Side-chain edits in a nanobody against a Toprim domain-containing protein

The starting design is a 116-residue nanobody that sits against a mostly helical surface of a Toprim domain-containing protein from a Nitrososphaerota archaeon. All structures and outcomes described here are computational predictions, not measurements.

Target sequence: MQVEDRKTSERKFAEFAEFLKEFVTELNRLGADGWVVLVEGARDVSAMRDVGYKGRIVSIAAAKGSESRLANSKTVVIMTDLDREGRRLAARYAKALTHRGLAVSLDQRRRLLAASRGVFRHIENLKRFSYLMADVEI

Starting nanobody: QLQLVESGGGLVQAGGSLRLSCTASGSTIIMGWFRQGPGKEREFVAVILVATGKTYYVDSVKGRFTISRDNAKNTLYLQMNSLKSEDTAVYYCAANTDLFNPLEYWGKGTRVTVSS

Here is the predicted structure of the unmutated complex.
Amino acid sequence: MQVEDRKTSERKFAEFAEFLKEFVTELNRLGADGWVVLVEGARDVSAMRDVGYKGRIVSIAAAKGSESRLANSKTVVIMTDLDREGRRLAARYAKALTHRGLAVSLDQRRRLLAASRGVFRHIENLKRFSYLMADVEI
Amino acid sequence: QLQLVESGGGLVQAGGSLRLSCTASGSTIIMGWFRQGPGKEREFVAVILVATGKTYYVDSVKGRFTISRDNAKNTLYLQMNSLKSEDTAVYYCAANTDLFNPLEYWGKGTRVTVSS
Repeated sequence: MQVEDRKTSERKFAEFAEFLKEFVTELNRLGADGWVVLVEGARDVSAMRDVGYKGRIVSIAAAKGSESRLANSKTVVIMTDLDREGRRLAARYAKALTHRGLAVSLDQRRRLLAASRGVFRHIENLKRFSYLMADVEI
Repeated sequence: QLQLVESGGGLVQAGGSLRLSCTASGSTIIMGWFRQGPGKEREFVAVILVATGKTYYVDSVKGRFTISRDNAKNTLYLQMNSLKSEDTAVYYCAANTDLFNPLEYWGKGTRVTVSS
């Protein structure tokens, strides 16, 4: 089962690259509207920057003990990793932030998970596509 | 281990043309060109998906540069037309045997100097 149709794999790659351009464009619109993206760690922040996200972004690892990093935020996009552990973290933070009166969106994570189609499961892996994103408009 | 050997660099006047070549020692799935200008970080130029032939370009070279591949010779080309002084750089061939990992294999580069 390791033989792969190279043309099928290339079509999957092309489809995801096009999705990612549109996805980053949408995230930048949300960022301009005051949404903050929440990721797990510093490598995820770097990967999001590499693909052209320009808005506010905070990592769970860096936010530990630092409520000020979310203090002025009312709207949060949760973008934890696309695996089982990332799903559990997303649910936990969605619950906690909603109890604090913040609006939370999981839609972007869900769409990324669907578009990735099992190709990768960690947000930091988005950096693999960064060279294709050089012309993403802000 | 995959090896990449570039050739075709040189000195050319602005408005001129050059063709770069890169021969790969084995099978590749994705190949491309990157460049590093004086005092700059390495930047993407163009990439081709080997099986479908789909291409991607940085905006600054669209319409001027063409990436192509000769499958029989396992050779990648970059046809560079309408060259500008901003195109002066060391050009690197890059490749991988996997689409979804970073480009792992790199040539030593070939120098292109565009004089005004």

Residues are numbered sequentially along each chain, not by an antibody scheme. The binder's second loop, through L49 to T52, surrounds target E10. In its third loop, L99 and F100 meet target F13, while framework residues F34, F44 and V47 gather around target Y131. Each mutant is compared with the reference, the best design so far.

The first mutant changes I to F at position 29 and L to H at position 49, and is predicted to stick far less tightly. Binder I29 only grazes target E10, whereas L49 rests against E10 and F13. The mutant cannot be placed reliably. A polar ring may suit position 49 poorly, but the two edits are not tested separately.

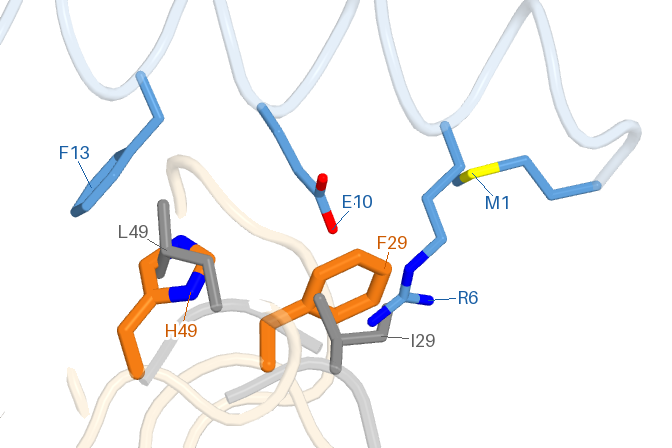
L to H at position 49 and I to F at position 29, with old side chains gray, new ones orange and target residues, including R6, E10 and F13, blue. Throughout, dashed lines are the polar contacts of just the one model drawn; the text follows the consensus of the predictions, so the two can differ.

Given T to D at position 28 and L to R at position 49, predicted binding drops steeply. Binder T28 has only a marginal contact with target R6, and again no dependable pose emerges. Placing a charge beside target F13 is a plausible cause, though unproven.

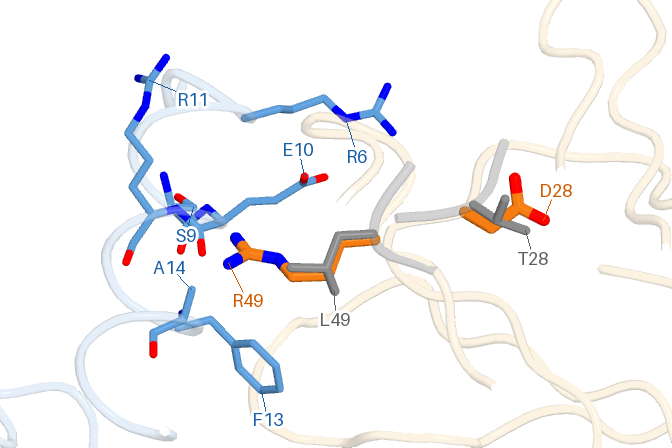
L to R at position 49 and T to D at position 28, laid onto the earlier pose near target R6, E10 and F13.

The mutant with V to S at position 50 and F to W at position 100 is classed as roughly neutral in predicted affinity. Position 50 bonds to target E10 through its backbone, which serine preserves. Tryptophan keeps phenylalanine's contacts with target F13, V119 and F129 and adds K12 and F16. However, binder L49 leaves target F13 and binder K62 loses its salt bridge to target D135, perhaps cancelling the gain.

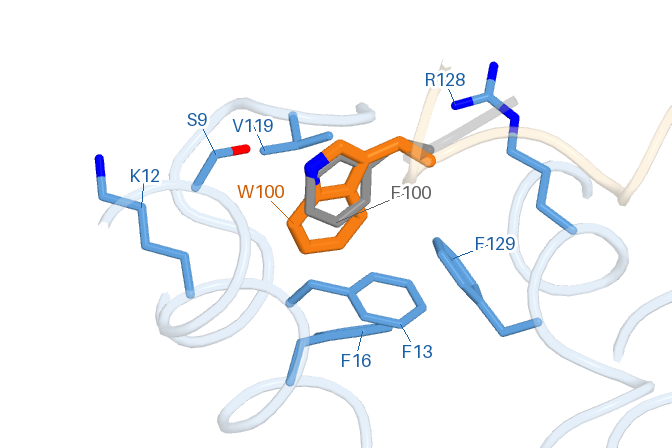
F to W at position 100, among target K12, F13, F16, V119 and F129.

Grafting I to P at position 29 and E to D at position 104 onto the reference improves its modelled grip. Neither position engages the target much, before or after. Elsewhere, binder I30, A51 and L103 gain packing against target F13, E10 and Y131, respectively, although the K62 salt bridge and binder N101's hydrogen bond to target R128 disappear. The benefit may come from altered loop shape. Both edits enter the reference.

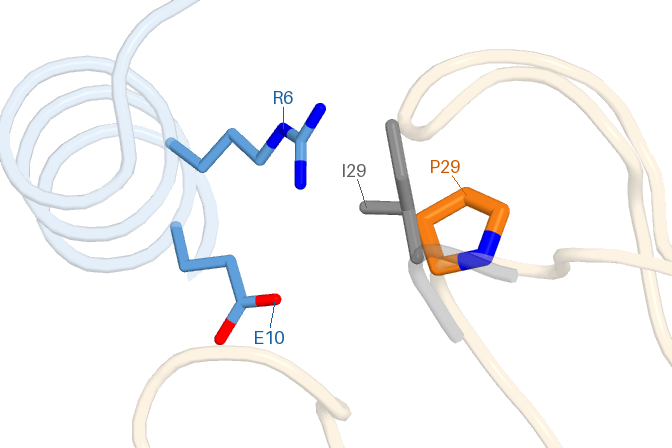
I to P at position 29, near target R6 and E10.

The variant with T to Y at position 52 and F to E at position 100 is expected to bind about as strongly as the reference. Tyrosine gives up threonine's side-chain hydrogen bond to target E10 and its contact with K7, but reaches R11 and A14. Glutamate retains only the backbone bond to target R128. Gains in the second loop may offset the lost aromatic packing. Neither edit is kept.

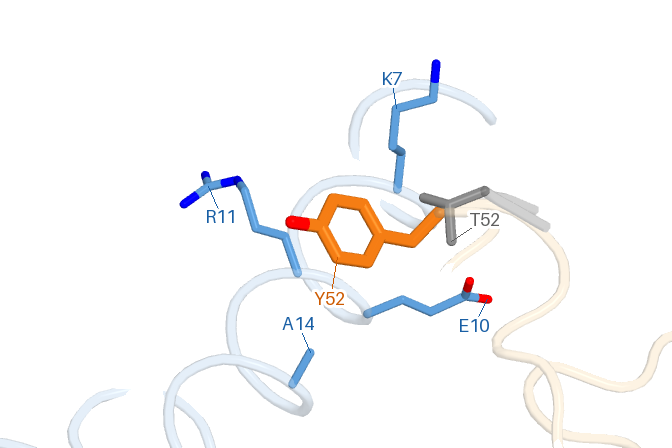
T to Y at position 52, beside target K7, E10, R11 and A14.

Changing F to P at position 100 makes the binder stick far less tightly in the prediction, with no trustworthy pose. Proline lacks both the aromatic ring that meets target F13, V119 and F129 and a backbone amide hydrogen. It may therefore disturb the bond to target R128 or distort the loop.

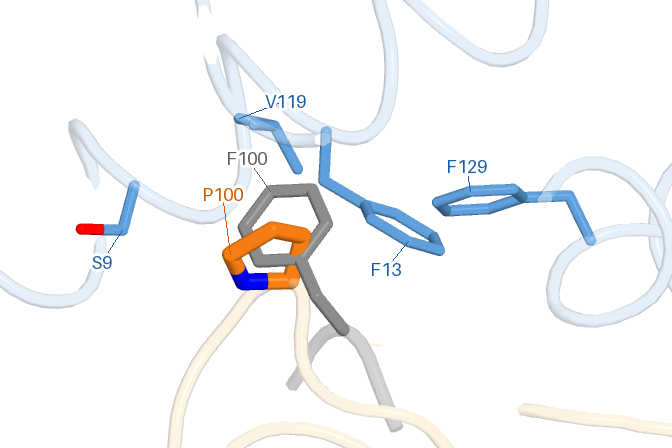
F to P at position 100, with target S9, F13, V119 and F129.

With F to W at position 100 and N to S at position 101, computed binding rises. The larger ring adds target F16 to phenylalanine's partners, and this time binder L49 stays on target F13. Position 101 goes from brushing target R128 to making no stable contact. Fuller coverage of the hydrophobic patch is a likely explanation, but the earlier tryptophan mutant is neutral, so credit belongs to the pair. Both are carried forward.

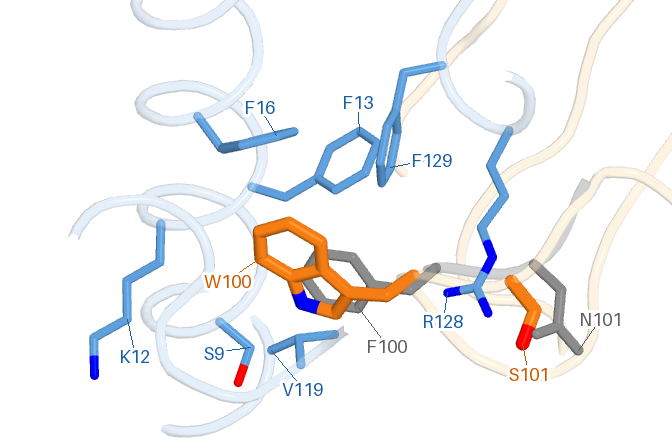
F to W at position 100 and N to S at position 101, near target F13, F16, R128 and F129.

The edit W to V at position 100 is classed as strongly affinity-reducing in the model. The backbone bond to target R128 survives, but packing with F13, F16, V119 and F129 vanishes. Valine is hydrophobic, yet apparently too short to reach this patch.

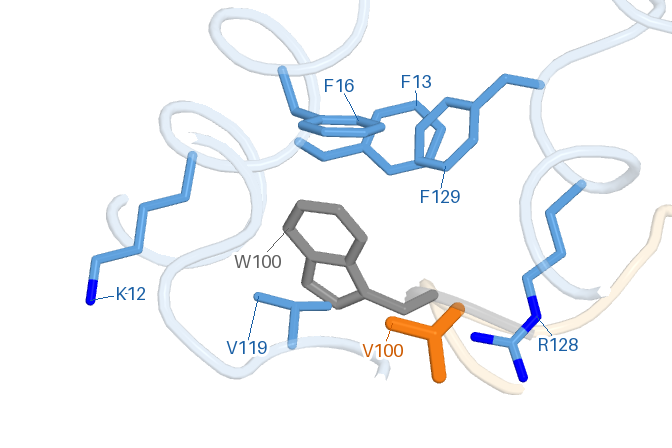
W to V at position 100, facing target F13, F16, V119 and F129.

Introducing K to I at position 54 tightens the predicted grip. Lysine lies against target A14, which isoleucine only skims, while binder T52 gains contact with target R11. The direct contacts do not explain the gain, though removing a positive charge near R11 might help. The edit joins the reference.

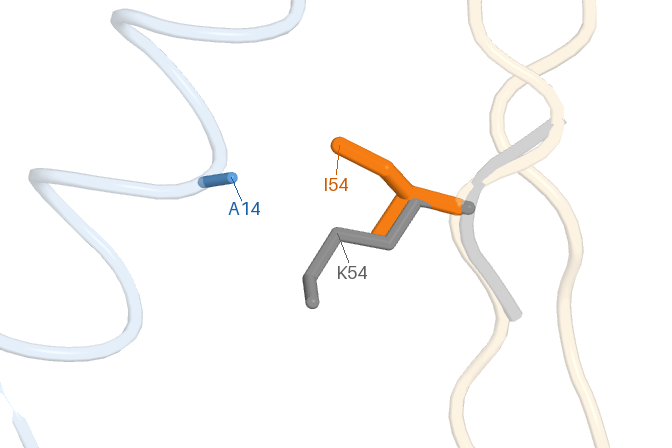
K to I at position 54, beside target A14.

The mutant with L to G at position 49 and T to V at position 52 is predicted to bind less strongly. Glycine loses target F13 and hardly reaches E10, and valine lacks the hydroxyl that bonds to E10. Binder G53 and I54 form new backbone bonds to that glutamate, but W100 loses its bond to target R128. The new contacts seem unable to replace the old.

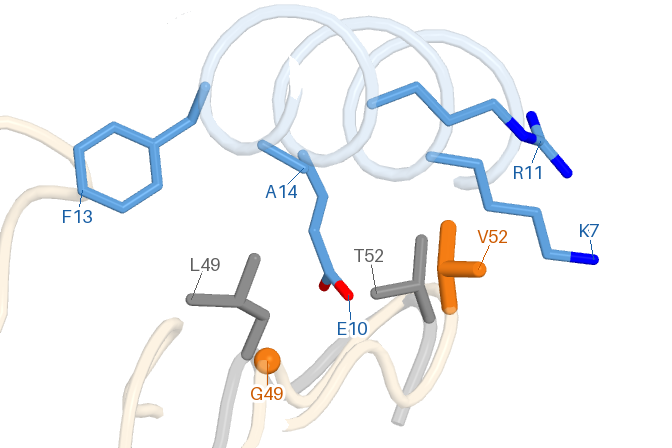
T to V at position 52 and L to G at position 49, with target K7, E10, R11 and F13.

Together, Y to Q at position 56 and L to K at position 99 make the modelled binder hold far less tightly. In the reference, Y56 leans on target L132 and L99 on target S9, E10 and F13. The mutant has no reliable pose to inspect, but both edits put more polar side chains against nonpolar partners.

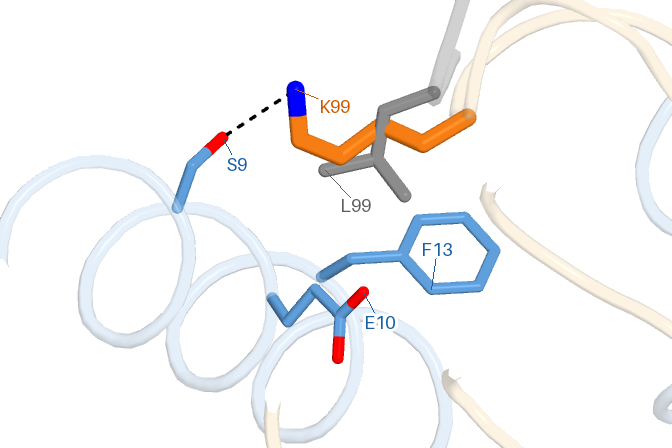
L to K at position 99, against target S9, E10 and F13.

Given P to D at position 29 and A to G at position 51, predicted binding stays about level. Aspartate forms a salt bridge with target R6. Glycine keeps the backbone bond to target E10 but sheds alanine's packing with R6, K7 and E10, and binder V50 loses its own bond to E10. The changes appear to balance, and the reference stands.

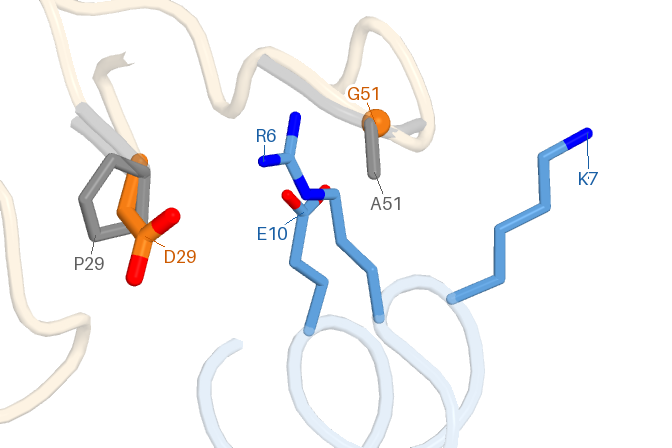
A to G at position 51 and P to D at position 29, near target R6, K7 and E10.

The mutant with I to F at position 30 is computed to be affinity-reducing. The ring keeps target F13 and adds Y131, but binder A51 and P102 lose their packing against target E10 and R128, respectively. Extra bulk here may displace the neighboring loops.

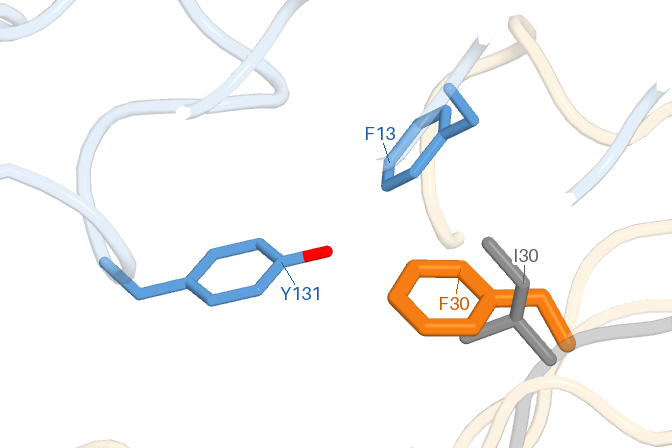
I to F at position 30, with target F13 and Y131.

Making the edit W to Y at position 100 loosens the reference's predicted grip. Tyrosine gains a hydrogen bond to the backbone of target F13 but no longer reaches F16, and binder T52 loses target R11. The polar bond seems a poor exchange for tryptophan's broader surface.

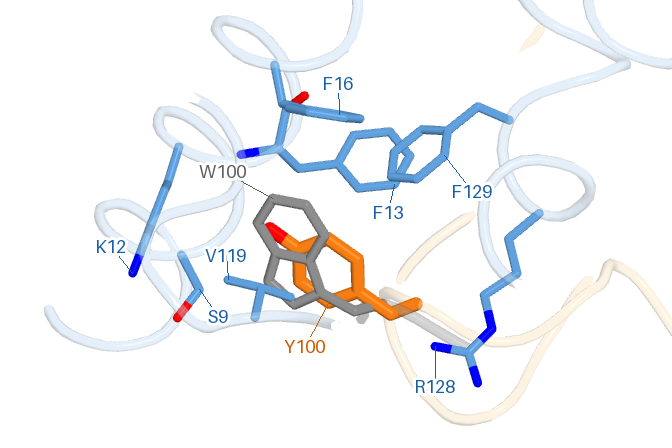
W to Y at position 100, among target F13, F16, V119 and F129.

The variant with W to L at position 100 is expected to bind less strongly. Leucine holds target F13 and V119 but misses F16 and F129, and binder P102 slips off target R128. The penalty is milder than valine's, consistent with leucine's longer reach.

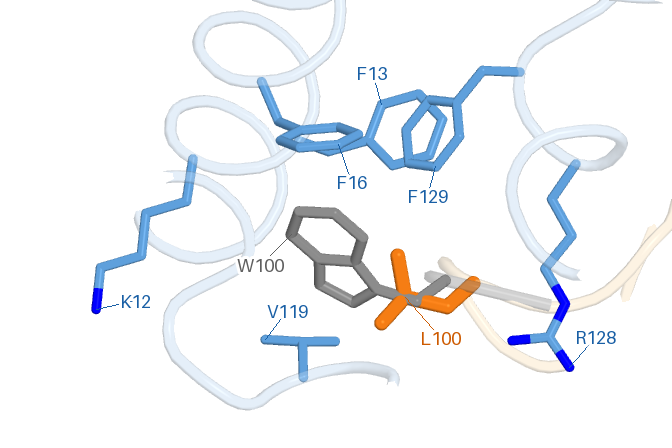
W to L at position 100, beside target F13, F16, V119 and F129.

Combining T to W at position 52 with W to Y at position 100 is predicted to make the binder stick far less tightly, and no credible pose results. Tyrosine at 100 is already unfavorable alone. The further loss suggests that tryptophan fits poorly where threonine meets target K7, E10 and R11, although an earlier mutant accommodates tyrosine there.

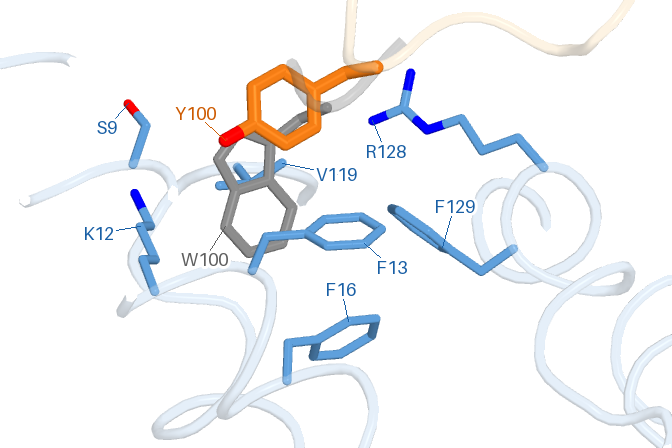
W to Y at position 100, with target F13, F16, R128 and F129.

The best design of the series carries I to P at position 29, K to I at 54, F to W at 100, N to S at 101 and E to D at 104. Its interface is confidently modelled, and its predicted binding is far better than that of the start.

Final nanobody: QLQLVESGGGLVQAGGSLRLSCTASGSTPIMGWFRQGPGKEREFVAVILVATGITYYVDSVKGRFTISRDNAKNTLYLQMNSLKSEDTAVYYCAANTDLWSPLDYWGKGTRVTVSS

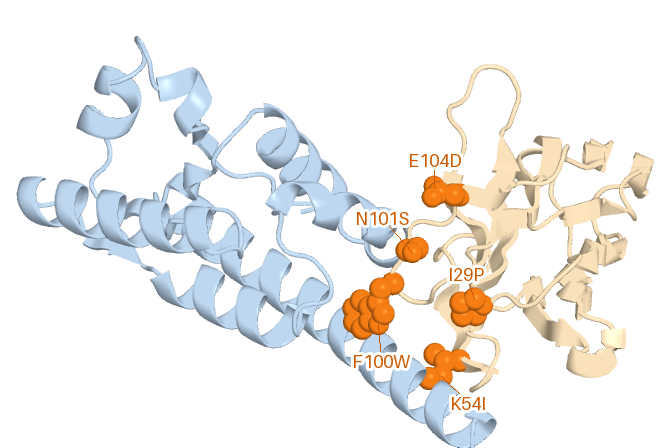
The final complex, with the target pale blue, the binder pale orange and side chains that differ from the start as orange spheres.

For this target, the predictions favor a broad aromatic side chain at binder position 100, preferably tryptophan, spanning target F13, F16, V119 and F129 while its backbone bonds to R128. They favor aliphatic residues at binder positions 30, 49 and 99 around target F13, and a second loop that offers target E10 backbone bonds from positions 50 to 52 and a hydroxyl from T52. Binder F34, F44, V47 and L103 supply a nonpolar surface for target Y131, and binder Y56 covers target L132. At the margins, isoleucine is preferred to lysine at 54, and P29 and D104 are favored as a pair. The predictions disfavor proline or valine at 100 most clearly, then leucine or tyrosine there and phenylalanine at 30. On the weaker evidence of paired edits, they also discourage polar or tiny residues at 49, tryptophan at 52, and glutamine at 56 with lysine at 99.